# Tuning a helical minibinder against a bacterial DUF7662 domain

A tyrosine, with its broad aromatic ring, stood out at the site we studied on a bacterial DUF7662 domain-containing protein. Around it lay nonpolar side chains, glutamates and arginines.

Our target was: MPGKYEPLELYLRAVSDKKNEITLSFTDVERIIGAKLPASAMAHQAWWGNQRDTRNRPQAHAWLSAGFRVDMVNQNGANASVRFIRRTKDSLQNP

The starting binder, 65 residues long, was: QQQQQKKKTEREIFTKEILLEILQITMKQLEEAAAAGGKEVKKKKKDLRKVLKVLQKLQQQQQQQ

The predicted pose of the binder on its target:
């Protein structure tokens, strides 16, 4: 079984190199990972943080490893979405 | 007992569907890279291998069960 957020990593790696940003609704994210987002993702902006230490944050490992960072999150129900921005070519990539 | 197994089976089916969608997108990008003079072909092949490896892992787990 792949990790819960591994499909998100693979999806972001498939974003065209010509696109430096992509916005996904929370419904899109749930479709990609095949599971519901946890309550913390819905309630806490910190869940979407870009801290480099991802040992207990597999969601952040997924987008950081794919070369993205979260730029903005909107947690308003019907408009819930997250914007990922492609990182510069080195500094935030984790193992 | 049936609810927990049904929940796992639905997640596995849904995960396979999204990975196949990603595979289709990645294959299209590889074709576009080749048509555009071959830039990025190696990168897209690497991405494709990652998706295939995850699909193979999922398929092997289903075979064991």
């Amino acid at each position: 079984m792949p990790g819960k957020y591994e499909p998100l990593e693979l999806y972001l790696r498939a974003v065209s190199d010509k696109k430096n940003e992509i916005t996904l609704s929370f419904t899109d994210v749930e479709r990609i990972i095949g599971a519901k987002l946890p309550a913390s993702a819905m309630a806490h902006q910190a869940w979407w943080g870009n801290q480099r230490d991802t040992r207990n944050r597999p969601q952040a490992h997924a987008w950081l490893s794919a070369g993205f960072r979260v730029d903005m999150v909107n947690q308003n129900g019907a408009n819930a979405s997250v914007r990922f921005i492609r990182r510069t070519k080195d500094s935030l990539q984790n193992p | 007992q049936q609810q927990q197994q049904k929940k796992k089976t639905e997640r596995e089916i849904f995960t396979k569907e999204i990975l196949l969608e990603i595979l289709q997108i990645t294959m299209k990008q590889l074709e576009e890279a080749a048509a555009a003079g071959g830039k990025e072909v190696k990168k897209k092949k690497k991405d494709l291998r990652k998706v295939l490896k995850v699909l193979q892992k999922l398929q092997q787990q289903q075979q064991q069960q």

The binder approached with two helices. Every structure here, and every gain, loss or tie, was a computational estimate rather than a measurement. Each mutant changed one binder residue and was compared with the working design, the best so far, which only an improvement replaced.

## 1. Lys50Arg

When we introduced Lys50Arg, we saw tighter predicted binding. On the binder's second helix, lysine had rested against target Leu10 and the like-charged Arg13. Arginine stayed near both, but also formed salt bridges with target Glu6 and Glu9. Its broad, positive guanidinium group probably suited that acidic pair, and we kept it.

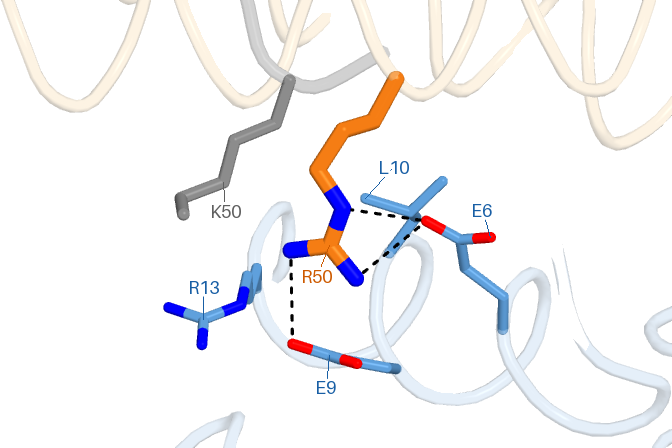
Lys50Arg with target Glu6, Glu9, Leu10 and Arg13, showing the old side chain in gray, the new in orange and target residues in blue. Each close-up shows one of several predicted models, with close polar atoms joined by dashes; the discussion ignores those that don't recur across predictions.

## 2. Gln29Glu

Next came Gln29Glu, predicted to bind about as tightly as the working design. Glutamine, on the first helix, had hydrogen-bonded to the backbone of target Ala14. Glutamate lost that bond and leaned on target Ser16 as the binder shifted. Gains and losses may have cancelled, and Gln29 stayed.

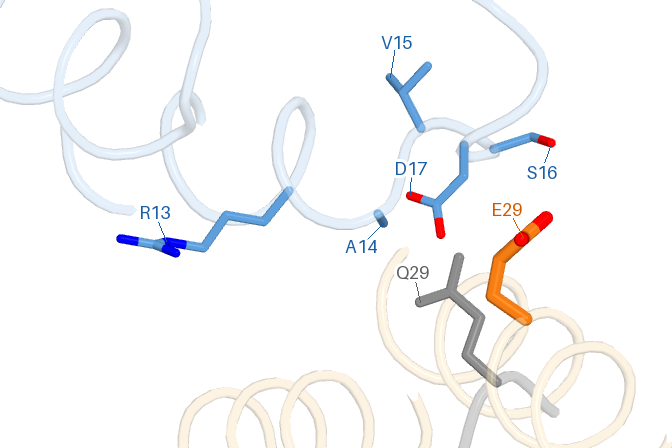
Gln29Glu beside target residues Arg13 through Asp17.

## 3. Ile22Lys

The Ile22Lys mutant showed greatly reduced predicted binding. This first-helix isoleucine had nestled against target Leu10 and Tyr11, whereas lysine yielded no reliable model of the complex. The likely problem was the cost of burying a charge against nonpolar surface.

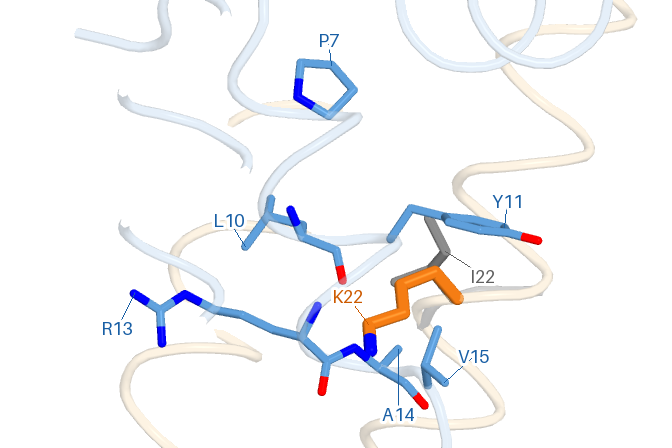
Ile22Lys laid onto the earlier design's pose, near target Leu10, Tyr11 and Ala14.

## 4. Val51Ile

The computed effect of Val51Ile was a more stable complex. Both side chains touched target Leu10 from the second helix, so no new partner explained the gain. Isoleucine's extra carbon may simply have filled the space more snugly. It joined Arg50 in the working design.

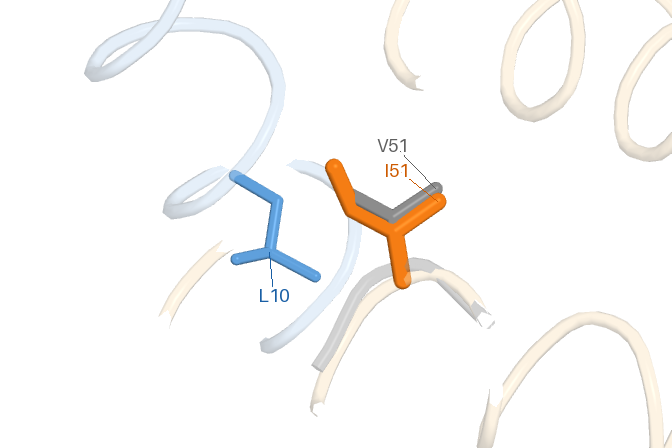
Val51Ile beside target Leu10.

## 5. Ile22Leu

We assessed Ile22Leu, and the predicted effect was negligible. Leucine met target Leu10 and Tyr11 just as isoleucine had, although binder Thr15 lost a hydrogen bond to the backbone of target Gly34. The patch apparently accepted either nonpolar shape, and we retained isoleucine.

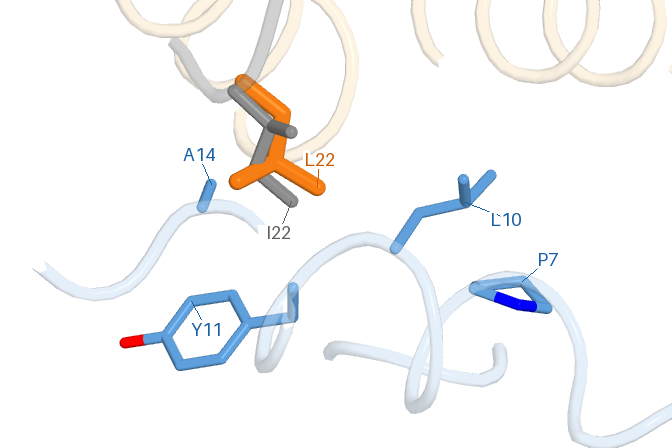
Ile22Leu with target Pro7, Leu10, Tyr11 and Ala14.

## 6. Ile22Gln

Against the working design, Ile22Gln lowered predicted affinity. Glutamine still reached target Tyr11 but let go of Leu10, and binder Arg11 came near the similarly charged target Lys36. Even an uncharged polar group seemed a poor match here, probably because an amide gives up water with little in return.

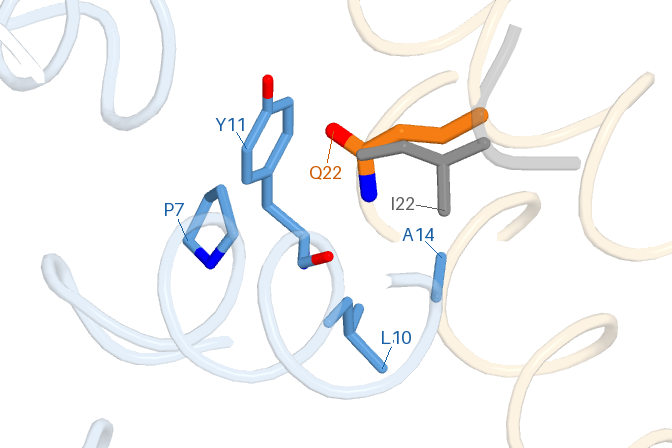
Ile22Gln with target Pro7, Leu10, Tyr11 and Ala14.

## 7. Ile25Val

When we introduced Ile25Val, predicted binding held steady. Both side chains only grazed target Ala14 from the first helix, so removing a carbon presumably sacrificed little useful packing. With nothing to choose between them, Ile25 remained.

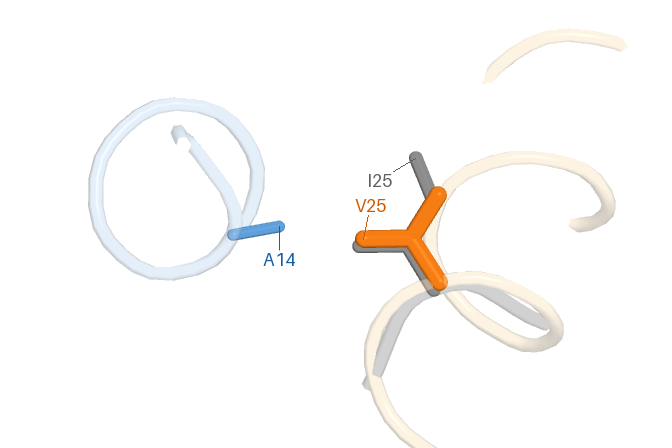
Ile25Val beside target Ala14.

## 8. Phe14Pro

Phe14Pro was evaluated next, and was predicted to be a looser binder. The first-helix phenylalanine had lain against target Arg31, which proline scarcely reached. Binder Arg11 and Thr15 also lost packing against target Gly34. An aromatic ring offers arginine a broad, flat partner, and losing it probably hurt, perhaps along with proline's disturbance of the helix.

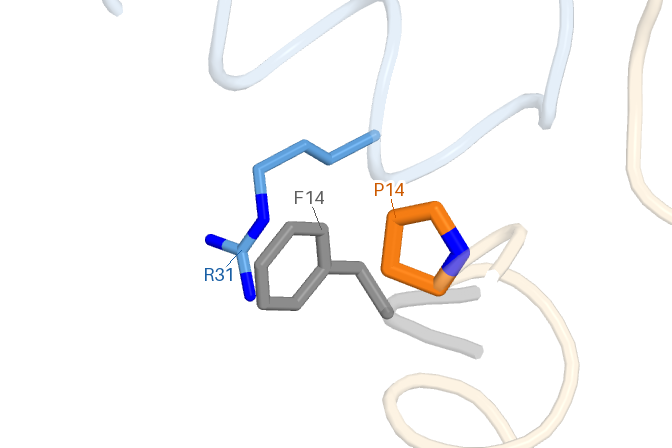
Phe14Pro beside target Arg31.

## 9. Ile51Met

The Ile51Met mutant showed a steep fall in predicted binding. Isoleucine had sat against target Leu10, but with methionine the binder found no convincing placement. Since valine and isoleucine had both been accommodated, the position seemed to prefer a compact, branched side chain over a long, flexible one.

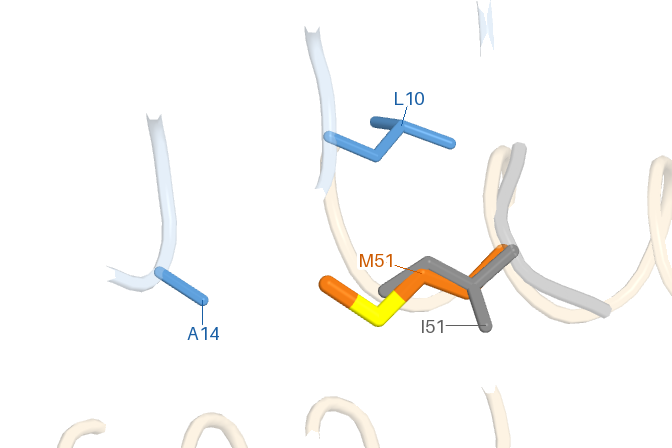
Ile51Met with target Leu10 and Ala14.

## 10. Gln29Asn

The modelled outcome of Gln29Asn was a much less stable complex. Asparagine preserved the hydrogen bond to target Ala14 and touched Ser16, but the binder moved. Despite a new salt bridge from binder Lys44 to target Asp17, binder Thr15 lost its hydrogen bonds to the backbone of target Arg31 and Gly34. Reaching Ala14 with a shorter side chain may have pulled the helix out of position.

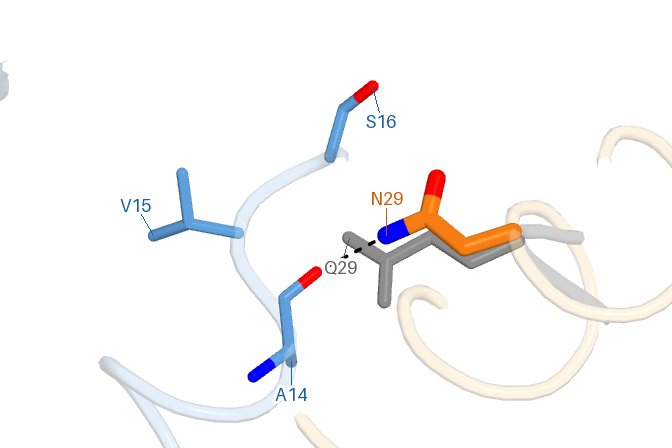
Gln29Asn with target Ala14, Val15 and Ser16, the old binder laid onto the new pose.

## 11. Glu17Pro

We assessed Glu17Pro, and the predicted verdict was beneficial. Neither residue at this first-helix position made lasting contact with the target. Elsewhere, binder Val54 gained packing on target Pro2, while binder Arg11 and Thr15 each lost an interaction. The contacts did not explain the gain, which was unexpected because proline usually disrupts helices. We carried Pro17 forward.

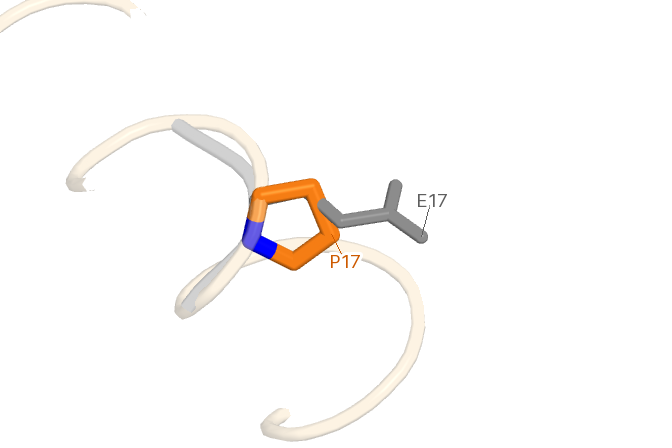
Glu17Pro, with no target residue close enough to be drawn.

## 12. Lys57Arg

Relative to the working design, Lys57Arg sharply lowered predicted affinity. The second-helix lysine had rested on target Pro2; arginine did too, and added Met1. Those contacts left the loss unexplained. The same exchange had helped at position 50, but here it brought no salt bridge.

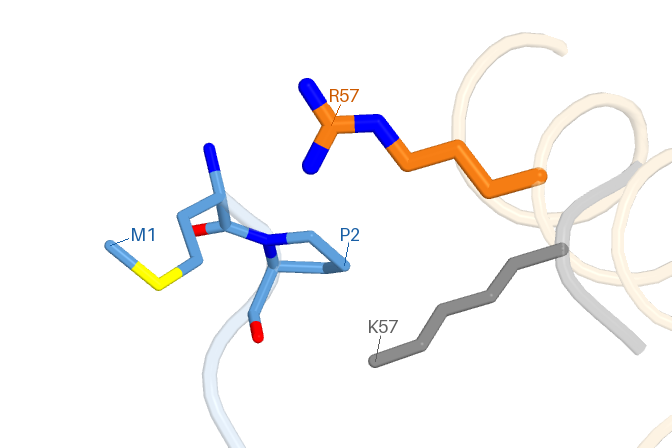
Lys57Arg with target Met1 and Pro2.

## 13. Phe14Glu

When we introduced Phe14Glu, we saw much looser predicted binding. Although opposite in charge to target Arg31, glutamate hardly touched it, and binder Ile22 lost contact with target Ala14. As with proline, removing the aromatic surface was the likely cost.

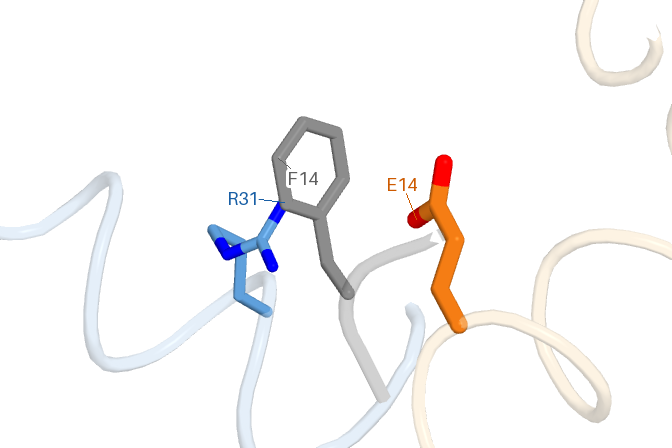
Phe14Glu beside target Arg31.

## 14. Ile18Met

We then evaluated Ile18Met, which came out as a far looser binder in the prediction. From the first helix, isoleucine had contacted target Tyr11, Arg31 and Ile32. Methionine lost Arg31, and binder Thr15 and Arg50 each lost some packing. A branched side chain probably filled this junction better than a slender one.

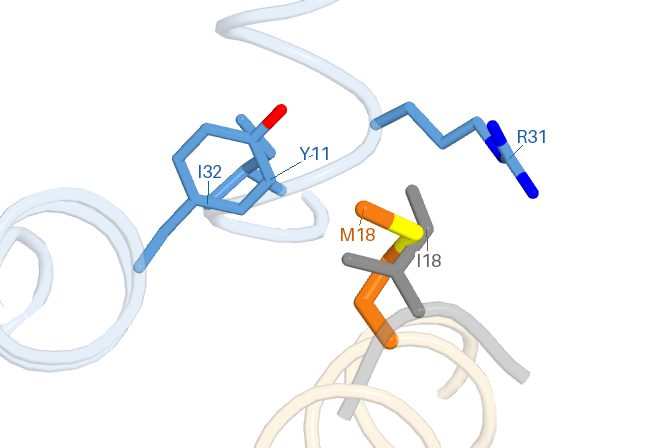
Ile18Met with target Tyr11, Arg31 and Ile32.

## 15. Arg50Glu

The Arg50Glu mutant showed drastically reduced predicted binding. Arginine had paired with target Glu6 and Glu9, and reversing its charge left no dependable binding arrangement. Glutamate might have suited target Arg13, but repulsion from the acidic pair probably dominated.

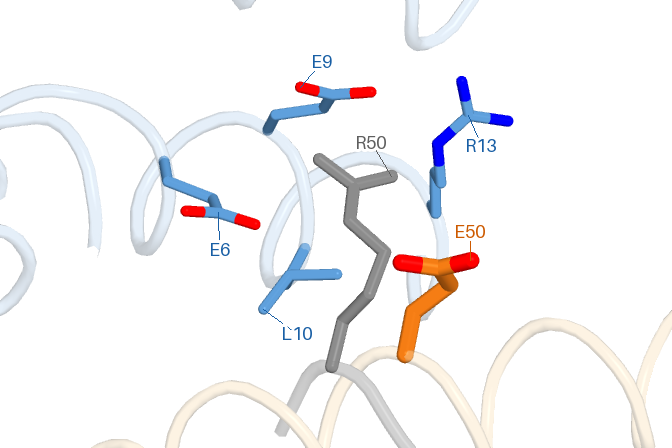
Arg50Glu with target Glu6, Glu9, Leu10 and Arg13.

## 16. Ile25Met

In the model, Ile25Met strongly destabilized the complex. Where isoleucine had brushed target Ala14, methionine pressed against both Ala14 and Tyr11. The binder shifted, its Phe14 left target Arg31, and its Thr15 lost hold of Arg31 and Gly34. Given that valine had been tolerated, the longer side chain may have levered the helix away.

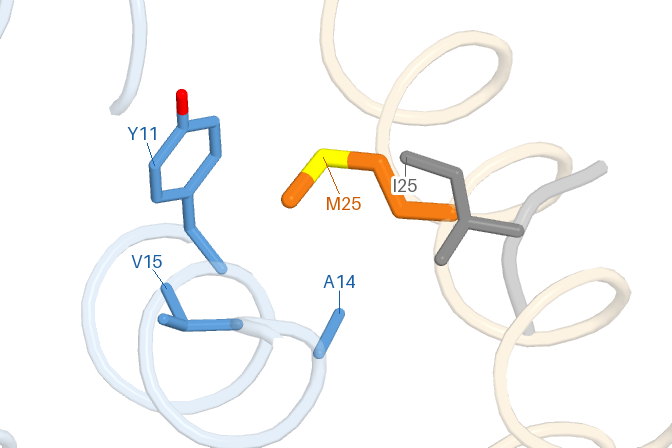
Ile25Met with target Tyr11, Ala14 and Val15.

## 17. Val54Lys

We assessed Val54Lys, and it was predicted to be severely detrimental. Valine had rested on target Pro2 from the second helix, while lysine gave no trustworthy complex. A long, charged side chain was probably hard to accommodate in this nonpolar contact.

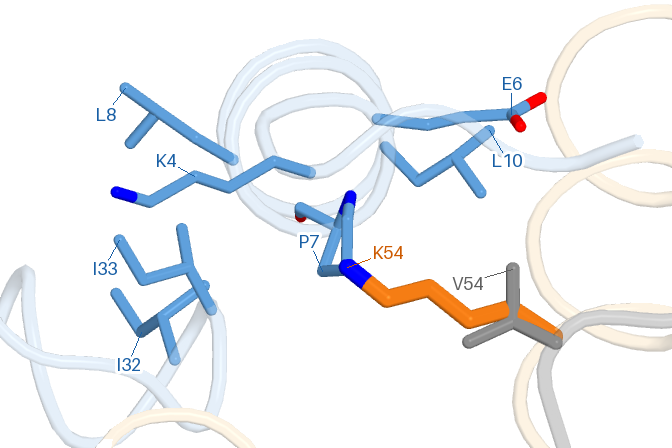
Val54Lys laid onto the earlier design's pose, near target Glu6, Pro7, Leu10, Ile32 and Ile33.

## 18. Ile22Val

With the working design as the baseline, Ile22Val raised predicted affinity. Isoleucine had touched target Leu10, Tyr11 and Ala14, while valine retained only Tyr11, so the contacts offered no direct explanation. Unlike lysine and glutamine, valine kept the position nonpolar, and its smaller size may have eased the fit. We adopted it.

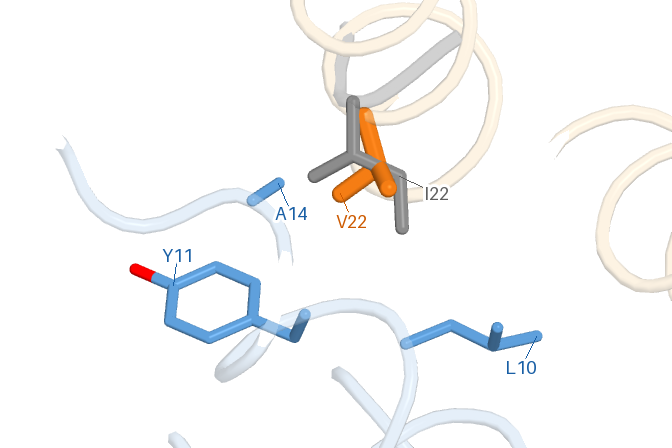
Ile22Val with target Leu10, Tyr11 and Ala14.

## 19. Phe14Glu

When we introduced Phe14Glu into the design now carrying Val22, we saw looser predicted binding. This time glutamate both packed against target Arg31 and formed a salt bridge with it. The penalty was smaller than before, but even that charge pair apparently could not replace the aromatic ring, so Phe14 stayed.

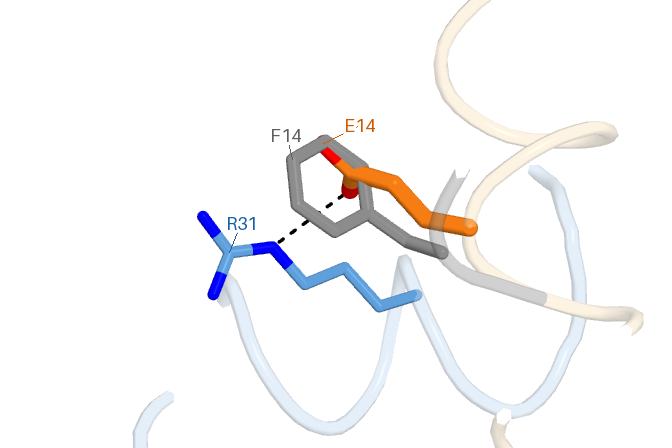
Phe14Glu beside target Arg31.

## What the predictions favored

The best design carried Glu17Pro + Ile22Val + Lys50Arg + Val51Ile. It was predicted to bind far better than the starting binder, with a confidently modelled interface.

Its sequence was: QQQQQKKKTEREIFTKPILLEVLQITMKQLEEAAAAGGKEVKKKKKDLRRILKVLQKLQQQQQQQ

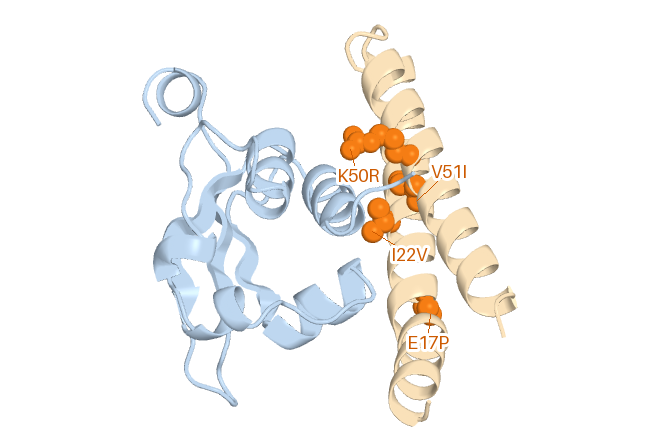
The final complex, with the target in pale blue, the binder in pale orange and side chains that differ from the start as orange spheres.

The predictions favored compact, branched, nonpolar side chains at the centre: binder Ile18 against target Tyr11, Arg31 and Ile32, Val22 against Tyr11, Ile51 against Leu10, and Val54 against Pro2 and Pro7. Binder position 25 accepted isoleucine or valine beside target Ala14.

Around that core, they favored an aromatic ring at binder position 14 against target Arg31, and arginine at position 50 facing target Glu6 and Glu9. Binder Arg11, Thr15, Gln29, Lys44 and Lys57 supplied hydrogen bonds to the target's backbone, though glutamate was tolerated at 29. Pro17 helped for reasons that remained unclear, making it a poor basis for a general rule.

The choices to avoid, according to the predictions, were methionine at binder positions 18, 25 and 51, polar or charged groups at 22, lysine at 54 and negative charge at 50. Proline or glutamate at 14, asparagine at 29 and arginine at 57 also fared poorly. In these models, the target rewarded a close fit more consistently than a longer reach.